User: Which surface of Gene 81 protein does this antibody Fv cover?

Target: MTTAFMTTDEVAQLRASDCMSCAGVDCTVADSGPVLEEFYQTTPRYNYQGGVTGKFWAKVHEVVDILNSSNEWPFEPLEVSRDRKTLWDGHHRSNAAILAGCDKPIPVEEW

Starting design: VH: EVQLVESGGGLVQPGRSLRLSCAASGFTFSDYIMNWVRQAPGKGLEWVSGIKDSGTSTSYADSVQGRFTISRDNGKNSLYLQMNSLRAEDTALYFCAKESGNPGDPDAIEVWGQGTMVTVSS VL: QSELTQPRSVSGSPGQSVTISCTGSSSLNISIFSVHWYQQHPGKAPKLLISGDSNRASGVPDRFSGSKSGNTASLTISGLQAEDEADYYCQSPGYGPGRRVFGTGTDVTVL

Predicted starting complex, target first:
């Protein structure tokens, strides 16, 4: 078994499973950031006292900084469905790739 | 002919362990994701665990997470399930299951074994 | 709470059609996944019947057909025969890498 790769544009079109499982929203990775940010704001596990905003995006920006300081993809592979239509894991990393305009090949593991 | 043959089931007390094996033949075992699926007597099918073709990643149902460990030996064409801290609700027929690798339906289970019975009773 | 719900039982006379539904819960949207169907006779292992929503497995008669609309997949058996008396299960991915979900199962009786 060899490592498979996707482009940022291909990753952007994946269905975001976290949006479905957390918020009941069917959207692509490209559209997932606002959905996941709202989920973080309204879920006690991520916002114990309320009033904290931007927590999803703060993590994404940390990932962008690491990505921009690296010549190659510095993270674990994204986990995607076997048909490459759904992102299972890597919503921060994939959003970071989109924000950074990443042109590195993105390694994926297909499940 | 593709075959999956499970073994290792039996009667065991709660809190004990069992190890299930599945011997695979008739296909290139190392190319396929494998699963364990169980069926309690008179009940429906319940997915238990899956393992990537290389063995590098595993997945578990919430009901068994932390107690069961799936593994494979691609050199021996064998799939395993180590079941620790067994409970009465783990009583079931355990099937070895081979996924399709086809791009159109890659996660369909195309081949099932006949199952091995695990009974957990005081 | 089951993630994929099927009717407990369905019955029909020989020659009639029966349809088995498989509906995702509010926490599982199967419209974005392929759904597979299995037949299980008493005392036997399950057998793949339909894959990819509608593709018959090898050797499966064309009286078995599958479809999906929204969050509901359907298996239709037309021209019901005595040997069709069995349990039937749908299956989809769950959210998360490698997760698989079976429906609650349907007992088909031929009257």
């Amino acid at each position: 078994m060899t490592t498979a790769f996707m482009t940022t544009d291909e990753v952007a079109q994946l269905r975001a499973s976290d949006c479905m499982s957390c918020a009941g929203v069917d959207c692509t990775v490209a559209d997932s950031g606002p959905v996941l940010e709202e989920f973080y704001q309204t879920t006690p596990r991520y916002n114990y006292q309320g009033g904290v905003t931007g927590k999803f995006w703060a993590k994404v920006h940390e990932v962008v900084d690491i990505l921009n300081s690296s010549n190659e993809w510095p993270f674990e592979p994204l986990e995607v469905s076997r048909d490459r239509k759904t992102l299972w894991d890597g919503h921060h990393r994939s959003n970071a790739a989109i924000l950074a305009g990443c042109d590195k090949p993105i390694p994926v593991e297909e499940w | 002919e593709v075959q999956l043959v499970e073994s290792g089931g039996g009667l065991v007390q709660p809190g004990r362990s069992l190890r299930l094996s599945c011997a695979a033949s008739g296909f290139t075992f190392s190319d396929y994701i494998m699963n364990w699926v169980r069926q309690a007597p008179g009940k429906g099918l319940e997915w238990v665990s899956g393992i990537k073709d290389s063995g590098t990643s595993t997945s578990y149902a919430d009901s068994v997470q932390g107690r069961f460990t799936i593994s494979r030996d691609n050199g021996k064409n064998s799939l395993y399930l180590q079941m620790n801290s067994l409970r009465a609700e783990d009583t079931a027929l355990y099937f070895c299951a081979k996924e399709s690798g086809n791009p159109g339906d890659p996660d369909a289970i195309e081949v099932w074994g006949q199952g091995t019975m695990v009974t957990v009773s005081s | 709470q089951s993630e994929l719900t099927q009717p407990r039982s369905v019955s029909g006379s020989p020659g009639q059609s029966v349809t088995i539904s498989c509906t995702g819960s509010s926490s599982l949207n199967i419209s974005i996944f392929s759904v597979h169907w299995y037949q299980q006779h008493p005392g036997k292992a399950p057998k793949l019947l339909i894959s990819g929503d509608s593709n018959r497995a090898s050797g499966v008669p064309d009286r078995f057909s599958g479809s999906k609309s929204g969050n509901t997949a359907s298996l239709t058996i037309s021209g019901l025969q005595a040997e069709d008396e069995a349990d039937y299960y749908c299956q989809s991915p769950g959210y998360g890498p490698g997760r698989r979900v079976f429906g609650t199962g349907t007992d088909v009786t031929v009257l």

Model: It covers a set of strands bearing two tryptophans, Trp88 and Trp111, and the acidic Glu79, Glu109 and Glu110. The footprint extends to the target's Met20 and Ser21 in a helix, and to Met1, Arg15 and Arg82 in loops. Numbering is sequential along each chain, with no antibody scheme applied. All structures and binding outcomes here are computed predictions, not measurements.

User: What does light Tyr95→His do in CDR-L3?

Model: It is predicted to be harmful. The tyrosine rests against Met20 and Ser21 of the target helix, whereas the histidine variant cannot be placed reliably. A smaller, more polar ring may cover the methionine less well. The starting design remains the reference, the best so far against which each round is judged.

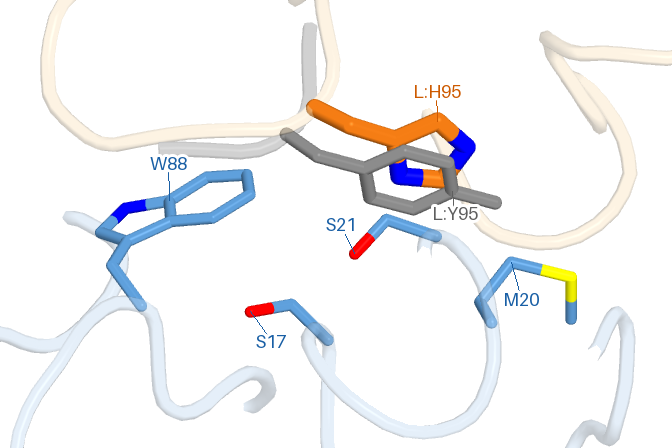
Light Tyr95→His, with the old side chain in gray, the new one in orange, and target Ser17, Met20, Ser21 and Trp88 in blue. Throughout, dashed lines are the polar contacts of just the one model drawn; some don't hold up in repeat predictions, and the text doesn't count them.

User: How about heavy Lys52→Ser, in CDR-H2?

Model: That comes out behind in the prediction, so lysine stays. Lysine hydrogen-bonds to the backbone of target Glu110 and lies against target Trp111. Serine is probably too short to do either, though there is no trustworthy structure of the variant to confirm it.

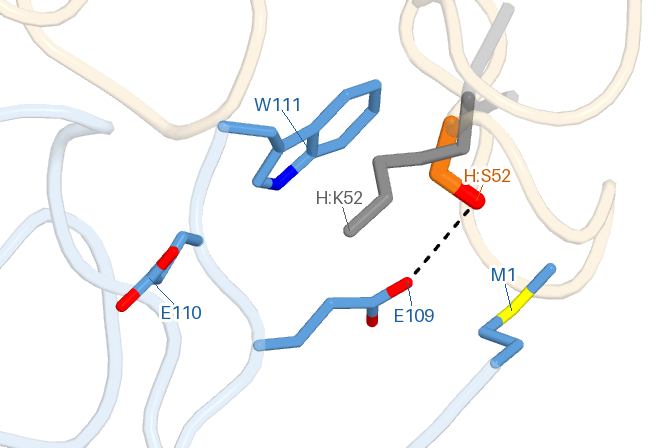
Heavy Lys52→Ser beside target Met1, Glu109, Glu110 and Trp111.

User: And heavy Ser57→Arg, in the same loop?

Model: This replacement is predicted to be helpful. Serine makes a hydrogen bond to target Glu109. Arginine gives up that bond but still leans on Glu109, keeps the contact with target Trp111, and reaches target Glu76 to form a salt bridge. A long, positive side chain appears to suit this acidic edge. The Arg57 design becomes the reference.

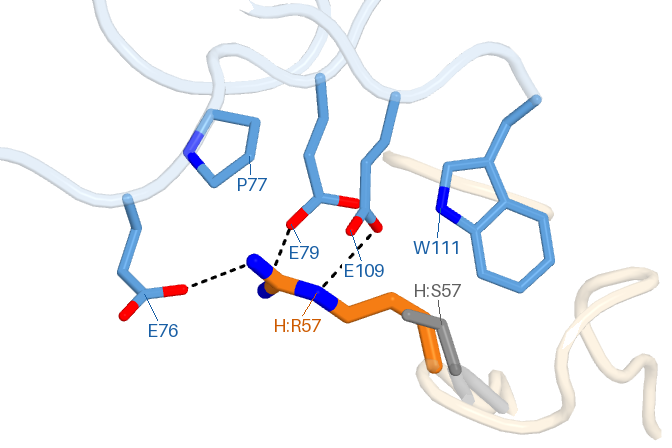
Heavy Ser57→Arg with target Glu76, Pro77, Glu79, Glu109 and Trp111.

User: What happens with heavy Arg57→Ile?

Model: The predicted effect is negative, and the reference keeps arginine. Isoleucine cannot form the salt bridge to target Glu76, and the model settles on no convincing arrangement for it. Since serine and arginine each find a polar partner here, a purely hydrophobic group may be a poor match for the surrounding glutamates.

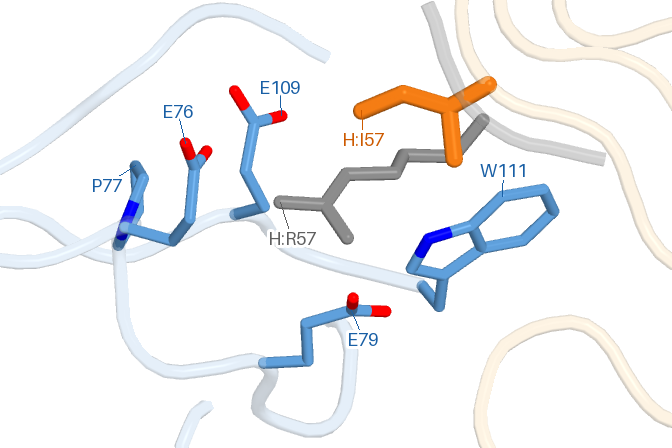
Heavy Arg57→Ile near target Glu76, Pro77, Glu79, Glu109 and Trp111.

User: How does heavy Lys52→Val fare?

Model: It is predicted to be harmless, with no real gain, so it is not carried forward. Valine loses the hydrogen bond to the target's Glu110 backbone but still sits against Trp111. Nearby, heavy Thr56 gains a hydrogen bond to target Glu109, and heavy Arg57 meets target Glu79. Set beside the serine result, this suggests that nonpolar contact with Trp111 matters more than the charge, although the new neighboring contacts may also compensate.

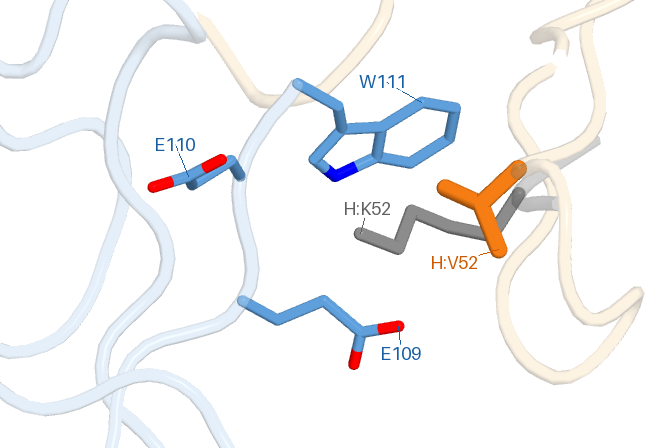
Heavy Lys52→Val alongside target Glu109, Glu110 and Trp111.

User: What about light Pro93→Asp, in CDR-L3?

Model: By the model, that design is less likely to bind, and proline stays. Its ring lies against target Trp88, while the aspartate variant has no dependable placement. Putting a charge against an aromatic surface may be costly, and losing proline could also loosen the loop.

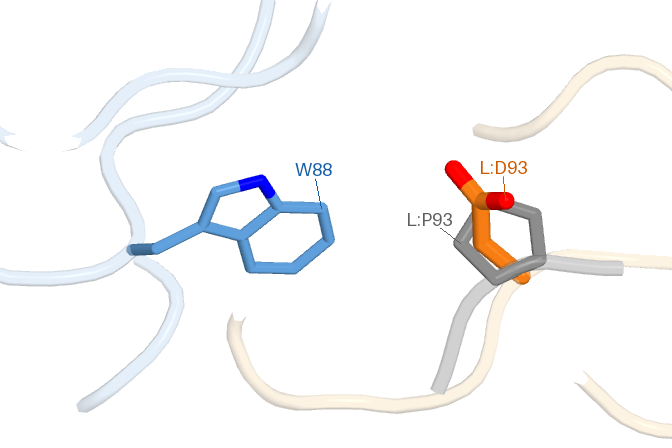
Light Pro93→Asp next to target Trp88.

User: What is the outcome of heavy Lys52→Trp?

Model: It is predicted to destabilize the complex greatly and is dropped. No reliable structure shows what replaces lysine's contacts with target Glu110 and Trp111. With valine tolerated and serine disfavored, the position seems to need enough hydrocarbon to meet Trp111 while lacking room for a rigid double ring.

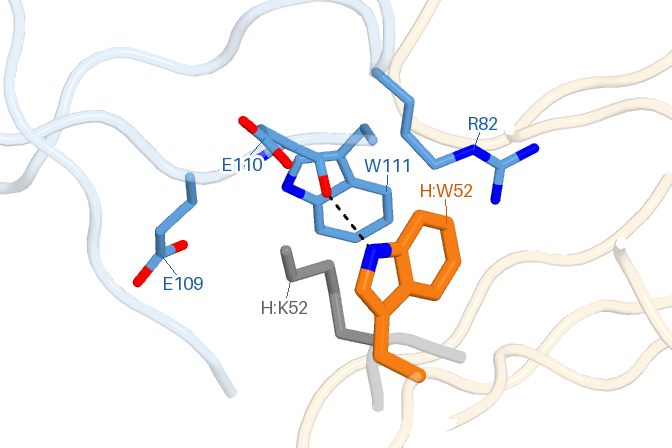
Heavy Lys52→Trp with target Arg82, Glu109, Glu110 and Trp111.

User: And light Pro97→Tyr, in CDR-L3?

Model: This round comes out far behind in the prediction, leaving the reference unchanged. Proline nestles among target Glu79, Trp88 and Trp111, at the heart of the site. The tyrosine variant's position is uncertain, but a much larger ring would plausibly crowd the tryptophans or alter the turn of the loop.

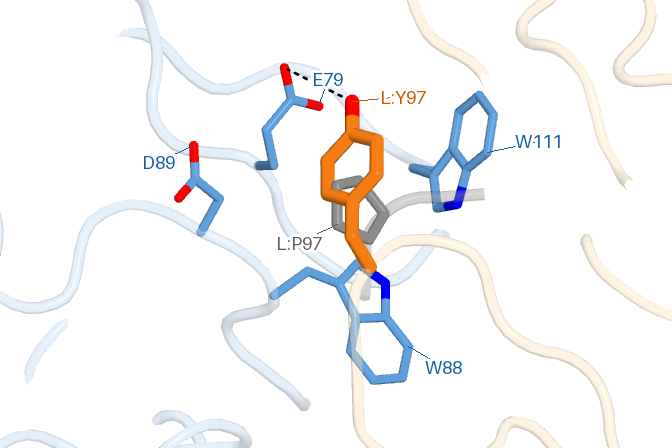
Light Pro97→Tyr among target Glu79, Trp88, Asp89 and Trp111.

User: What does light Ile32→Val do in CDR-L1?

Model: Its predicted effect is positive, and Val32 joins heavy Arg57 in the reference. Both isoleucine and valine touch target Arg15 and Met20. Valine keeps the branched, hydrophobic character with one carbon fewer, but the contacts do not explain the gain.

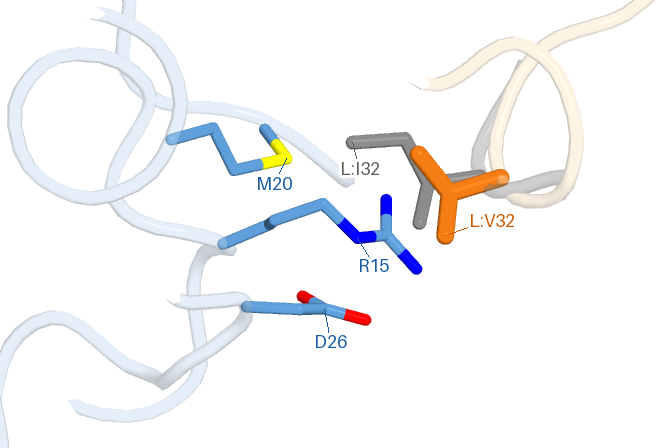
Light Ile32→Val beside target Arg15, Met20 and Asp26.

User: How about heavy Asp107→Trp, in CDR-H3?

Model: It is predicted to stabilize the complex and enters the reference. Aspartate only grazes target Trp111, while tryptophan brushes lightly against target Ser81, Asp83, Trp88 and Trp111. Elsewhere, light Phe33 gains contact with target Thr86, and heavy Ile33 parts from target Arg82. Because the new ring's contacts are so faint, the benefit may owe as much to removing a negative charge near an acidic surface as to filling space.

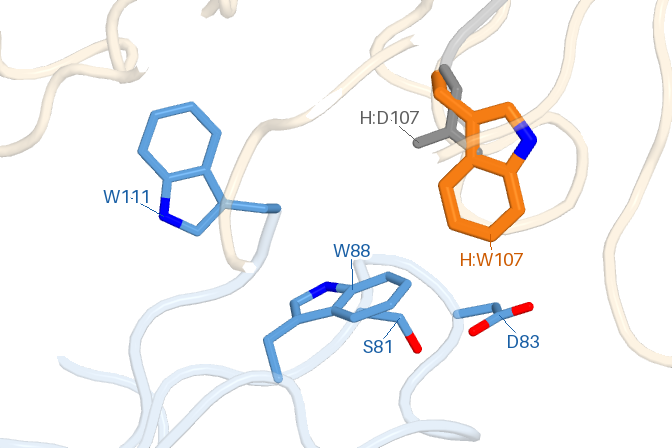
Heavy Asp107→Trp with target Ser81, Asp83, Trp88 and Trp111.

User: What follows from heavy Asp53→Glu, in CDR-H2?

Model: It comes out about level in the prediction, so aspartate stays. Aspartate has no consistent partner, whereas the longer glutamate touches target Met1 and forms a salt bridge with target Arg82. Heavy Pro103 also meets Arg82, and heavy Arg57 trades target Trp111 for Glu79. However, heavy Lys52 now lies close to Arg82, and repulsion between those positive charges may offset the new bridge.

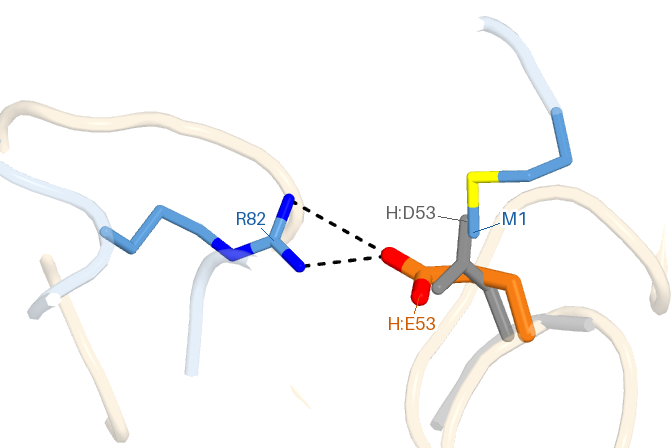
Heavy Asp53→Glu near target Met1 and Arg82.

User: And light Pro93→Phe?

Model: That is predicted to be very harmful, so proline is retained. Phenylalanine might seem a natural substitute against target Trp88, yet the model finds no convincing fit. Since both a small charged residue and a large hydrophobic one lose here, proline's compact shape or its restraint on the backbone is probably what counts.

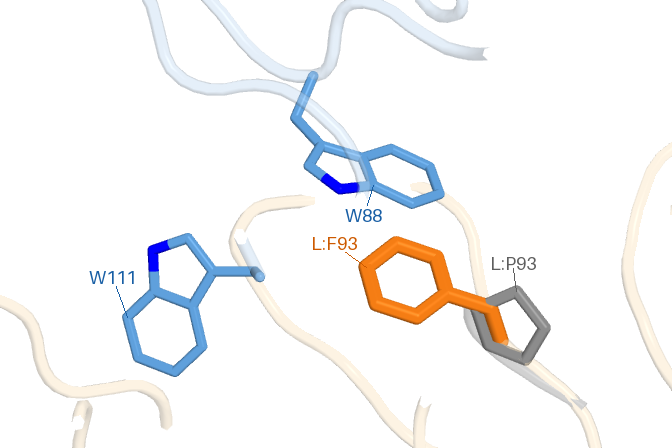
Light Pro93→Phe, laid onto the earlier design's pose, with target Trp88 and Trp111.

User: How does heavy Thr56→Ser fare in CDR-H2?

Model: The predicted effect is roughly neutral, and the reference keeps threonine. Threonine just skims target Met1 and Glu109, while serine hydrogen-bonds to Glu109. Such a bond may add little if it merely replaces bonds to water.

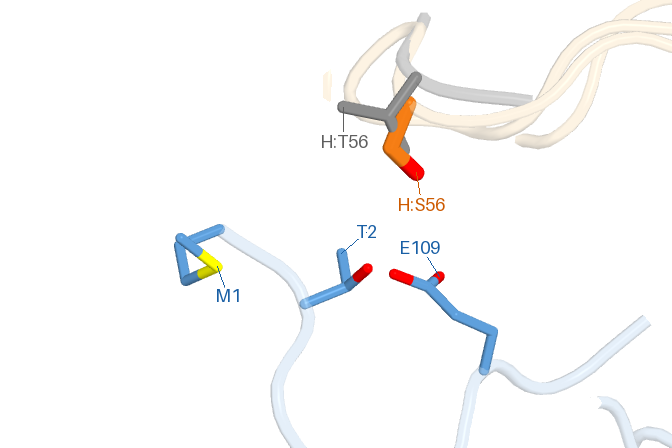
Heavy Thr56→Ser beside target Met1, Thr2 and Glu109.

User: What about heavy Gly101→Trp, in CDR-H3?

Model: By the model, it is about as likely to bind as the reference, and it is not adopted. Glycine scarcely reaches target Arg82, whereas the tryptophan forms a backbone hydrogen bond with it. Heavy Lys52 again ends up near that arginine, which may cancel any benefit. The added bulk seems to be tolerated without being useful.

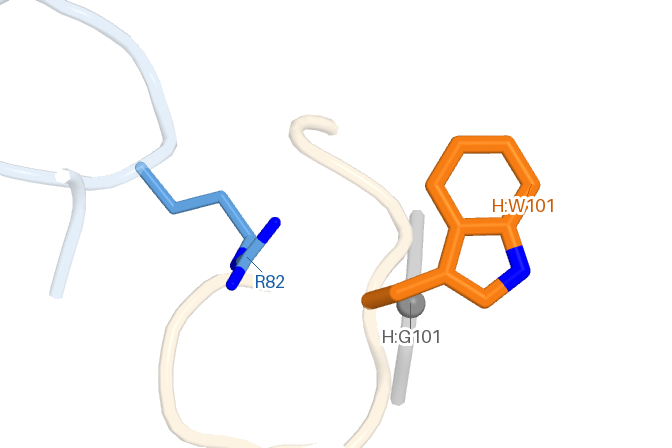
Heavy Gly101→Trp next to target Arg82.

User: Which design is best overall, and what does this target want from a binder?

Model: The best carries heavy Ser57→Arg + heavy Asp107→Trp + light Ile32→Val. It comes out far ahead of the start in the prediction, with a confidently modelled interface.

Final design: VH: EVQLVESGGGLVQPGRSLRLSCAASGFTFSDYIMNWVRQAPGKGLEWVSGIKDSGTRTSYADSVQGRFTISRDNGKNSLYLQMNSLRAEDTALYFCAKESGNPGDPWAIEVWGQGTMVTVSS VL: QSELTQPRSVSGSPGQSVTISCTGSSSLNISVFSVHWYQQHPGKAPKLLISGDSNRASGVPDRFSGSKSGNTASLTISGLQAEDEADYYCQSPGYGPGRRVFGTGTDVTVL

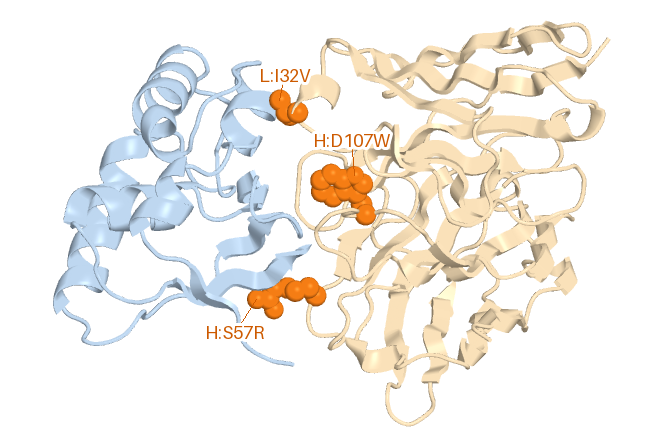
The whole final complex, with the target in pale blue, the binder in pale orange, and heavy Arg57, heavy Trp107 and light Val32 as orange spheres.

The predictions favor compact residues against the target's tryptophans: light Pro93 on Trp88, and light Pro97 on both Trp88 and Trp111. Light Phe33 and heavy Ile33 add to that packing, though neither is varied here. Toward the helix, they favor tyrosine at light 95 over target Met20 and Ser21, and a small, branched valine at light 32 by target Arg15.

On the acidic side, they favor arginine at heavy 57, paired with target Glu76, and tryptophan over aspartate at heavy 107. Heavy 52 appears to need a slender or modest side chain that reaches target Trp111. In the final model its lysine also bonds to target Glu109 and the Glu110 backbone, but valine does about as well in its round.

The predictions argue against aromatic bulk at light 93, light 97 and heavy 52 above all, and also against aspartate at light 93, histidine at light 95, serine at heavy 52 and isoleucine at heavy 57. Extra polar bonds from heavy 53, 56 or 101 bring no clear predicted gain.